# Side-chain replacements in a nanobody against an Anaerobiospirillum HMA2 domain-containing protein

The target is an HMA2 domain-containing protein from Anaerobiospirillum.

Target sequence: MSLLKSLIPAKTKANYIVSQVEVASLIPGRLRVICKALKTDADLRRQVEEQLQSVGAISSYKINDITGSVLIHYETEKVSKDKFLTELLLLAHEKLHKARA

Starting nanobody, with both chains numbered sequentially: QVQLQESGGGSVQPGGSLTLSCAASGYRSGFFAMGWFRQAPGKENEGVAAISADGGTTTYADSVKGRFTISRDNAKDTVYLRMNSLKPEDTAIYYCASGFAPTLRPEDYYYWGQGTQVTVSS

The predicted pose of the binder on its target:
Amino acid sequence: MSLLKSLIPAKTKANYIVSQVEVASLIPGRLRVICKALKTDADLRRQVEEQLQSVGAISSYKINDITGSVLIHYETEKVSKDKFLTELLLLAHEKLHKARA
Amino acid sequence: QVQLQESGGGSVQPGGSLTLSCAASGYRSGFFAMGWFRQAPGKENEGVAAISADGGTTTYADSVKGRFTISRDNAKDTVYLRMNSLKPEDTAIYYCASGFAPTLRPEDYYYWGQGTQVTVSS
């Protein structure tokens, strides 16, 4: 999970994360993903919290380590200021759309 | 892949009206904010109008306020730009684009249509 470190380009980091999770829902300002590894990997949970806390456009988040659910609230008007969040949301939207096809 | 296709462009006389449409596919309806941009030959890309994902917020360039109206029909995945009282200065290629917030800045938009020509001349 060292790929969550800041040395990795934002697009590469976002792509890796989206490949590792199920996108449960996505609406303007709110993203929910399921990452089963969070249920048992405390180091990963710590890394995820550090990444989310570094993103100014994220207004709040909640990790449920029983289910692996991560609920993210973000400010839509601030998304363009954070390349990681931008790429994460574009990829998450694309993945959710493909799953419904 | 999100795809955007503009239609409704054409030639009109000054004072005329046109309605542009932007049909979107490959996305969930109501997720993206949408904008209309235009580019005249030799000029920079200019934001014209933008609308939030739910349609509740609109933004207009000063040069088009009172003449242009942006709207959307999320059931049809379509965004519209109704253009009234057209002037020669409105002549440009018009593009629709999608992003996360209804700004007039092109850099805030991630998916772009191919454009439709609007020409206003006598």
């Amino acid at each position: 999970m060292s790929l969550l470190k800041s040395l990795i380009p934002a697009k590469t980091k976002a792509n890796y994360i989206v490949s590792q999770v199920e996108v449960a829902s996505l609406i303007p300002g709110r993203l929910r993903v399921i990452c089963k590894a969070l249920k048992t990997d405390a180091d990963l949970r710590r890394q995820v919290e550090e990444q989310l806390q570094s993103v100014g456009a994220i207004s709040s988040y909640k990790i449920n380590d029983i289910t692996g659910s991560v609920l993210i609230h973000y400010e839509t008007e601030k998304v363009s200021k954070d390349k990681f969040l931008t790429e994460l949301l574009l990829l998450a939207h694309e993945k959710l759309h493909k799953a419904r096809a | 892949q999100v795809q955007l296709q503009e239609s409704g462009g054409g030639s009109v006389q000054p004072g005329g009206s046109l309605t542009l449409s932007c049909a979107a596919s490959g996305y969930r309806s109501g997720f993206f904010a949408m904008g209309w941009f235009r580019q005249a030959p030799g000029k920079e890309n200019e934001g014209v109008a933008a609308i939030s994902a739910d349609g509740g917020t609109t933004t207009y360039a000063d040069s088009v306020k009172g003449r242009f109206t942006i709207s959307r029909d999320n059931a049809k995945d379509t965004v519209y730009l109704r253009m009234n009282s057209l002037k020669p200065e409105d002549t440009a290629i018009y593009y629709c684009a999608s992003g996360f917030a209804p700004t007039l800045r092109p850099e805030d938009y991630y998916y772009w249509g191919q454009g439709t020509q609007v020409t206003v001349s006598s």

Every structure described here, and every change in binding, is computed rather than measured.

## Ala101 to Gly and Tyr110 to Arg

The starting nanobody serves as the current lead. In its CDR3, Ala101 rests against target Glu77, and Tyr110 against target Thr86 and Leu90. The predicted outcome of replacing both is a large loss, with no reliable pose. A charged arginine may suit the leucine surface poorly, and glycine may loosen the loop.

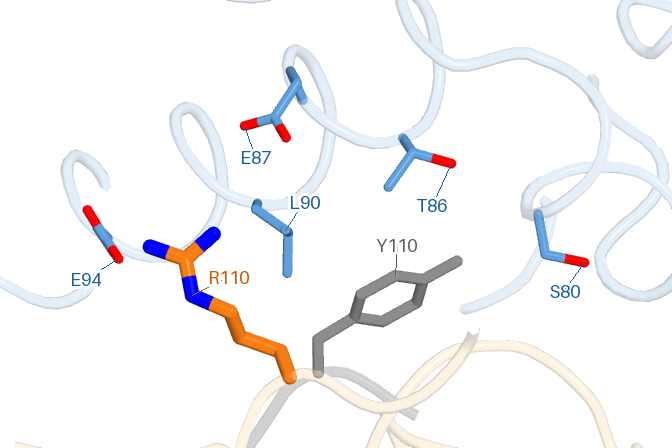
Tyr110 to Arg near target Thr86 and Leu90, with the old side chain gray, the new one orange and target residues blue. These views use one predicted model apiece and draw its polar contacts as dashes; the text goes by what most predictions agree on, which may be fewer bonds.

## Gly26 to Thr, Phe32 to Val, Phe100 to Lys and Tyr110 to Val

In CDR1, Gly26 grazes target His93 and His97, and Phe32 meets target Leu90 and His93. Phe100 in CDR3 covers target Val79, Leu89 and Leu90, while Tyr110 covers target Thr86 and Leu90. The modelled grip loosens greatly, leaving no dependable placement. Removing three rings and putting a charge against a hydrophobic patch could each contribute.

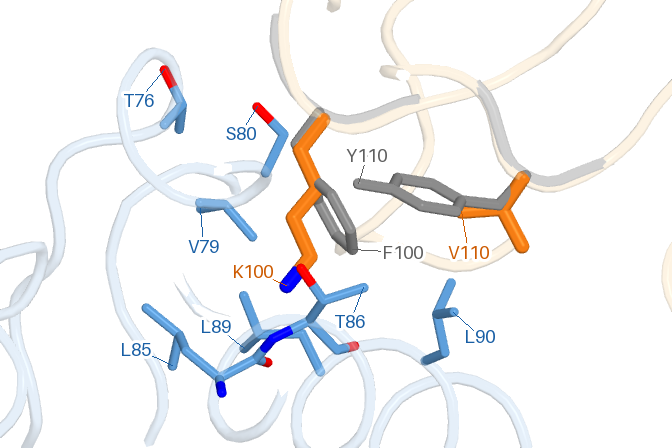
Phe100 to Lys and Tyr110 to Val, laid onto the earlier pose near target Val79, Thr86, Leu89 and Leu90.

## Arg28 to Thr and Thr57 to Lys

Arg28 in CDR1 makes a backbone hydrogen bond to target His93 and touches target Leu96, but lies near the like charge of target Arg100. Thr57 in CDR2 has no lasting contact. This pair is a predicted gain and becomes the current lead.

Thr28 keeps the backbone bond while shedding the leucine contact and the charge clash, and Lys57 forms a salt bridge with target Glu77. Better charge matching is the likely reason, though the two contributions cannot be separated.

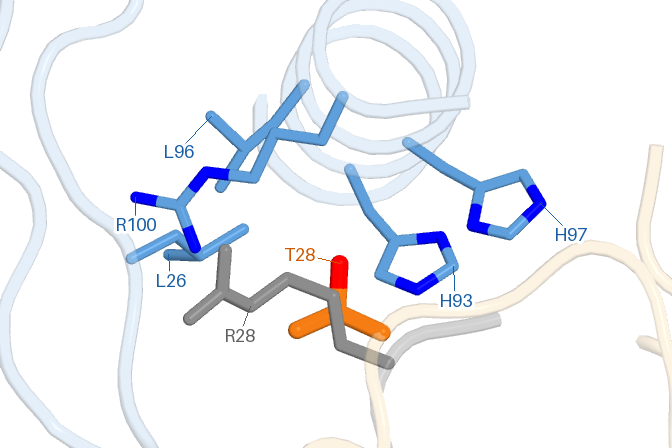
Arg28 to Thr beside target His93, Leu96 and Arg100.

## Phe31 to Trp and Phe100 to Val

Phe31 in CDR1 sits against target Leu26, Ile27, Pro28 and His93. Phe100 now spans target Val79, Thr86, Leu89 and Leu90. This design is expected to bind much worse, and it has no trustworthy pose. Tryptophan may crowd the first site, while valine may underfill the second.

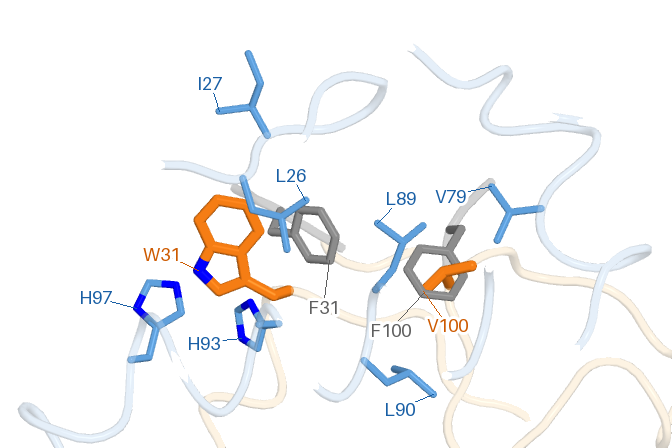
Phe31 to Trp and Phe100 to Val among target Leu26, Ile27, Val79, Leu89 and His93.

## Gly26 to Ala and Glu107 to Asp

Gly26 only brushes target His93 and His97, and Glu107 in CDR3 makes no regular contact. The result is improved predicted binding, and both replacements enter the current lead.

Neither new residue holds a contact. Instead, the backbone hydrogen bond to target His93 passes from binder Thr28 to Tyr27, which also settles against target His97. A small rearrangement of CDR1 may be responsible, although the contacts give no clear explanation.

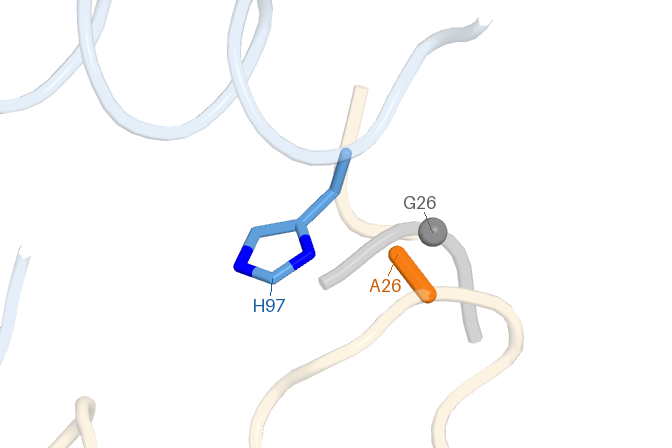
Gly26 to Ala near target His97.

## Ala26 to Gly and Asp108 to Gly

Ala26 has no steady partner, whereas Asp108 in CDR3 touches and hydrogen-bonds to target Ser80. Against the current lead, the computed outcome is a loss, so neither replacement is kept.

Gly108 scarcely reaches the serine. Gly26 again grazes the target histidines, the backbone bond returns to Thr28, and Tyr27 leaves target His97. Losing the serine bond is a plausible cost, but the CDR1 change accompanies it.

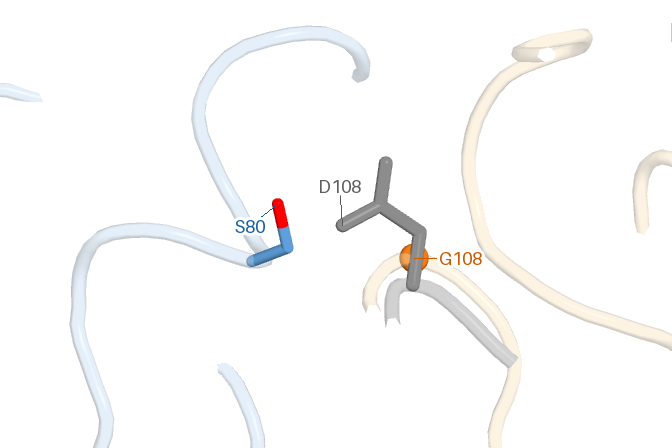
Asp108 to Gly beside target Ser80.

## Phe100 to Leu and Tyr110 to Ser

These two CDR3 rings share target Thr86 and Leu90, with Phe100 also reaching target Val79 and Leu89. The predicted hold weakens sharply.

Leu100 no longer reaches the valine, and Ser110 retains only the leucine. Binder Ala101 also parts from target Glu77, and Tyr111 from target Leu90. The smaller side chains apparently cover too little surface to seat the loop, even though leucine is hydrophobic.

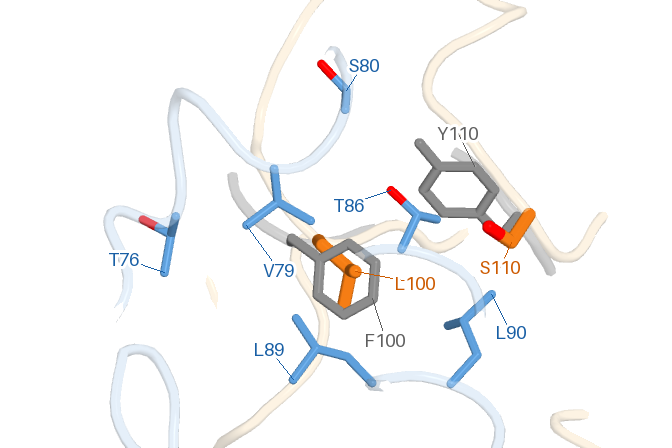
Phe100 to Leu and Tyr110 to Ser against target Val79, Thr86, Leu89 and Leu90.

## Phe32 to Tyr and Asp108 to Trp

Phe32 lies against target Leu90 and His93, and Asp108 bonds to target Ser80. Replacing them brings a large predicted loss.

The pose shifts. Tyr32 touches and hydrogen-bonds to target His93 but loses the leucine, while Trp108 finds no stable partner. The new bond evidently does not compensate, perhaps because a bulky ring cannot take over the role of a small acid.

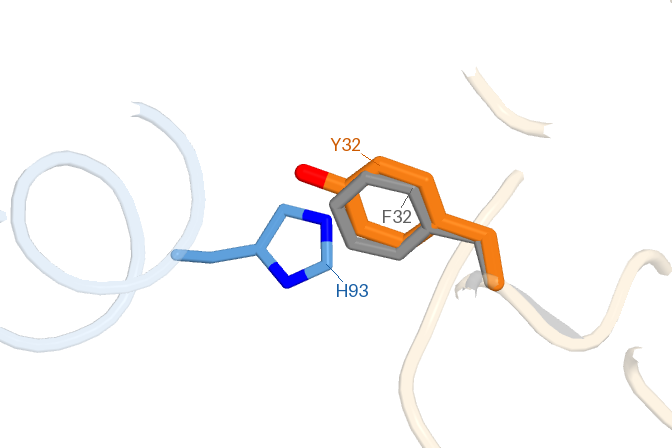
Phe32 to Tyr beside target His93, with the old binder laid onto the new pose.

## Phe31 to Trp and Asp108 to Asn

Phe31 occupies the site formed by target Leu26, Ile27, Pro28 and His93, while Asp108 engages target Ser80. The design is modelled to bind far worse, without a credible pose. Tryptophan may again be too large. Asparagine preserves the size of aspartate but, being neutral, may accept the serine's hydrogen bond less strongly.

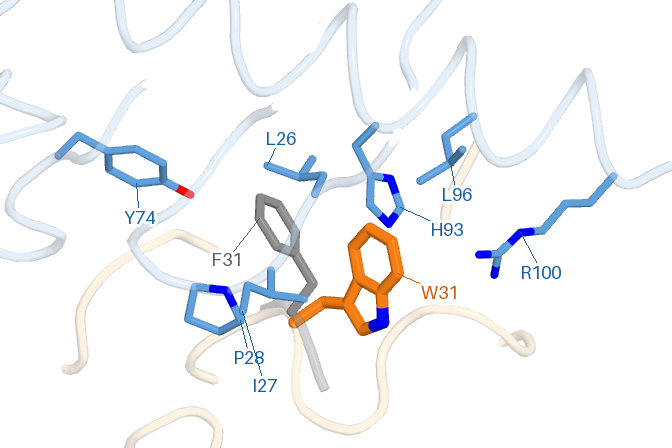
Phe31 to Trp near target Leu26, Ile27, Pro28 and His93.

## Phe32 to Leu and Asp108 to Thr

Phe32 contacts target Leu90 and His93, and Asp108 contacts target Ser80. Much poorer binding is predicted, and the complex cannot be placed with confidence. Leucine lacks a flat face to offer the histidine, and threonine lacks the carboxylate. Either difference could matter.

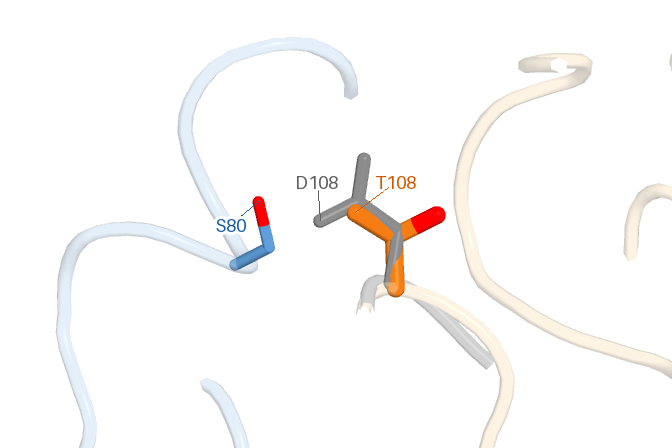
Asp108 to Thr beside target Ser80.

## Ala26 to Gly, Ser29 to Phe, Ala53 to Ser and Arg105 to Lys

Ala26 and Ser29 in CDR1 and Arg105 in CDR3 have no persistent contacts, while Ala53 in CDR2 just reaches target Pro28. The computed outcome is a gain, and this design becomes the current lead.

Gly26 skims target His97, Ser53 skims target Pro28, and Phe29 and Lys105 stay clear. Binder Thr28 regains its backbone bond to target His93 and adds a hydrogen bond to target His97. Tyr27 exchanges its backbone bond and His97 contact for packing on target His93, and Phe32 leaves target Leu90. The benefit may come from reseating CDR1, but no single replacement can be credited.

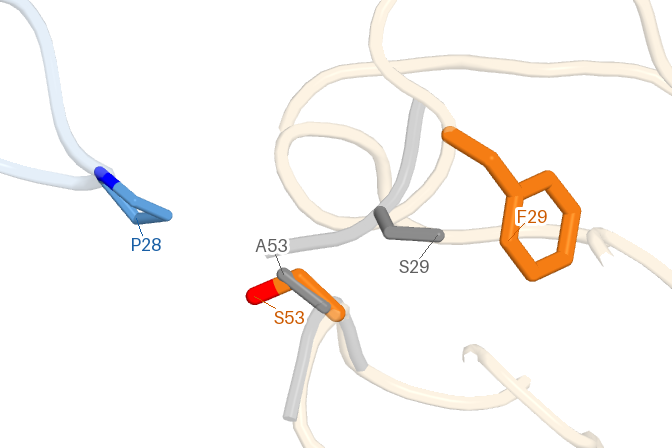
Ala53 to Ser and Ser29 to Phe, shown with target Pro28.

## Phe32 to Leu and Tyr110 to His

Phe32 now rests on target His93 alone, and Tyr110 on target Thr86 and Leu90. The expected grip slackens greatly, and no reliable pose emerges. Leucine again removes a CDR1 ring, while histidine, although aromatic, may be too small and polar to stand in for tyrosine.

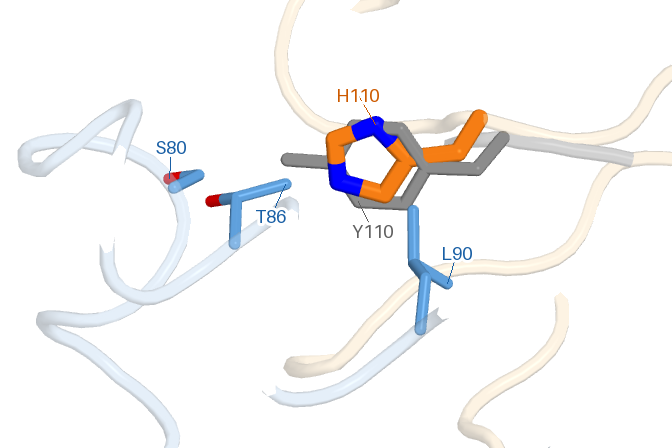
Tyr110 to His near target Ser80, Thr86 and Leu90.

## Gly26 to Asp, Phe31 to Lys, Phe100 to Leu and Tyr110 to Asn

Gly26 borders target His97, and Phe31 fills the site beside target Leu26 and Pro28. Phe100 and Tyr110 cover the patch around target Leu90. Together the replacements are a large predicted loss, with the placement uncertain. Stripping rings from both loops probably removes too much nonpolar contact, and lysine would be costly to bury.

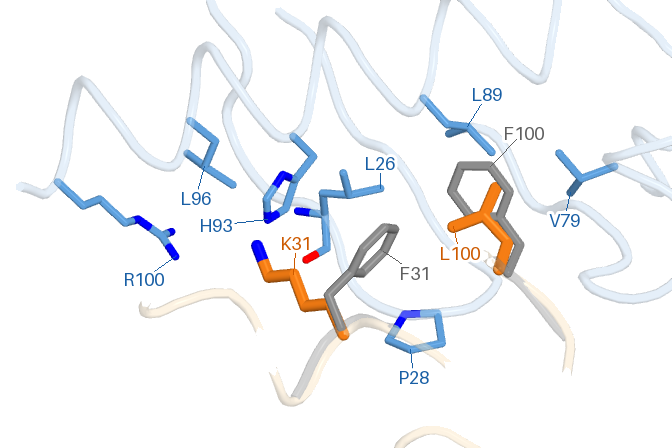
Phe31 to Lys and Phe100 to Leu, laid onto the earlier pose near target Leu26, Pro28, Val79 and Leu89.

## Gly26 to Pro, Ser53 to Ile, Ala101 to Ser and Tyr111 to Gly

Gly26 and Ser53 lightly touch target His97 and Pro28, respectively. In CDR3, Ala101 meets target Glu77 and Tyr111 meets target Leu90. This design is predicted to bind far worse.

Ile53 gains packing against target Pro28 and Thr76, and Ser101 hydrogen-bonds to the backbone of target Glu77. However, Pro26 and Gly111 hold no contacts, Thr28 loses its backbone bond to target His93, and Asp108 leaves target Ser80. The new contacts seem unable to offset disruption in both CDR1 and CDR3.

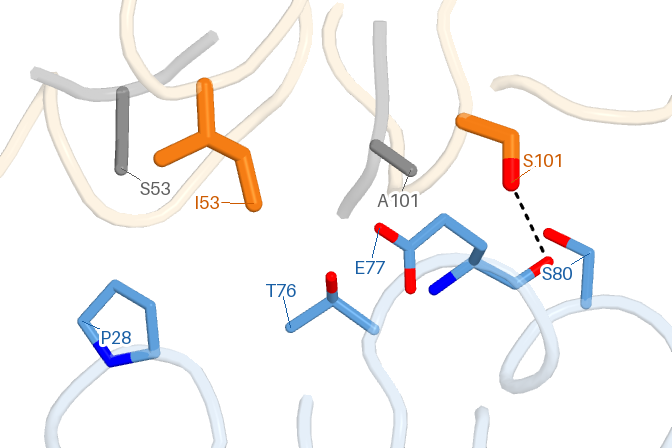
Ala101 to Ser and Ser53 to Ile near target Pro28, Thr76 and Glu77.

## Gly26 to Ser and Phe31 to Asp

Gly26 sits at the edge of target His97, while Phe31 contacts target Leu26, Ile27, Pro28 and His93. Modelled binding is much poorer, with no convincing pose. A carboxylate in this largely nonpolar site is the likelier cause, although it is not tested alone.

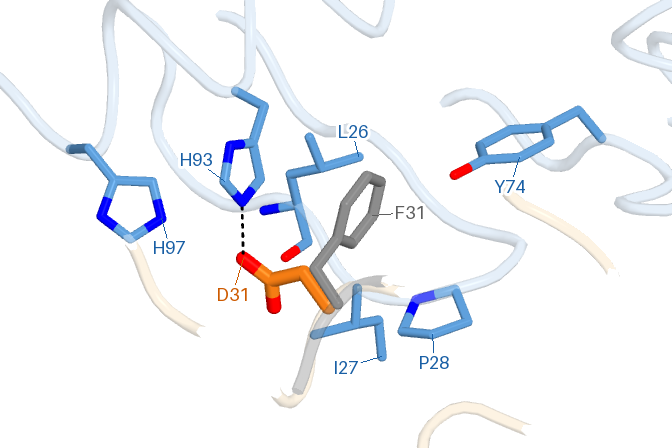
Phe31 to Asp among target Leu26, Ile27, Pro28 and His93.

## Gly26 to Lys, Tyr27 to Asn, Phe32 to Asn and Tyr111 to Met

Gly26 grazes target His97, Tyr27 and Phe32 lean on target His93, and Tyr111 touches target Leu90. The computed outcome is a large loss, and the pose is unresolved. Two small amides probably cannot replace the rings around the histidine, though the other replacements may contribute.

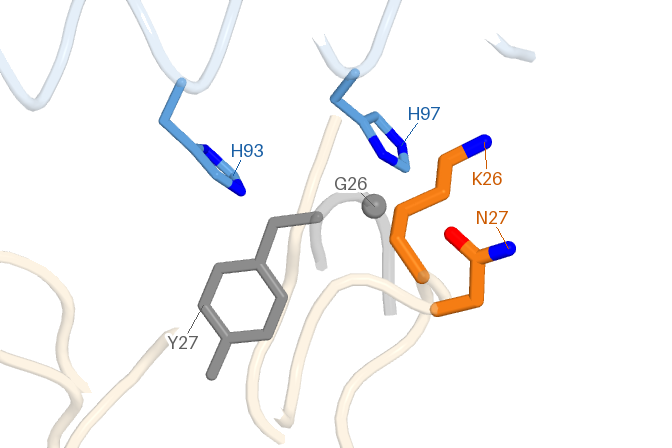
Tyr27 to Asn and Gly26 to Lys, laid onto the earlier pose beside target His93 and His97.

## The resulting design

The best design overall retains Arg28 to Thr, Ser29 to Phe, Ala53 to Ser, Thr57 to Lys, Arg105 to Lys and Glu107 to Asp, with position 26 back at glycine. It is predicted to bind far better than the starting nanobody, and its interface is modelled with confidence.

Its sequence is: QVQLQESGGGSVQPGGSLTLSCAASGYTFGFFAMGWFRQAPGKENEGVAAISSDGGKTTYADSVKGRFTISRDNAKDTVYLRMNSLKPEDTAIYYCASGFAPTLKPDDYYYWGQGTQVTVSS

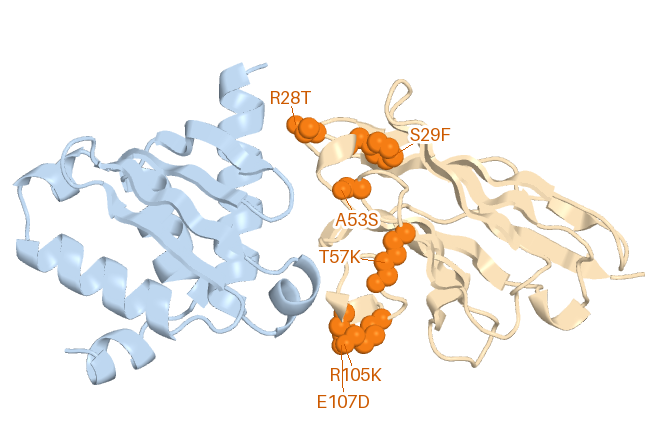
The whole final complex, with the target pale blue, the binder pale orange and side chains that differ from the start as orange spheres.

## What the predictions favor

The predictions favor aromatic side chains at two sites. In CDR1, Phe31 fits against target Leu26, Ile27 and Pro28, and joins Tyr27 and Phe32 around target His93. In CDR3, Phe100 covers target Val79, Thr86, Leu89 and Leu90, supported by Tyr110 and Tyr111.

Small side chains complete the interface: Thr28 hydrogen-bonds to target His93 and His97, Asp108 bonds to target Ser80, and Ala101 rests on target Glu77. Lys57 initially pairs with that glutamate, but the salt bridge is not among the final contacts.

The predicted gains come from peripheral replacements that preserve the aromatic core. The models argue against shrinking, enlarging or charging those rings, giving up Asp108, or placing a positive charge near target Arg100. Because every design combines replacements, these preferences are inferences from the overall pattern.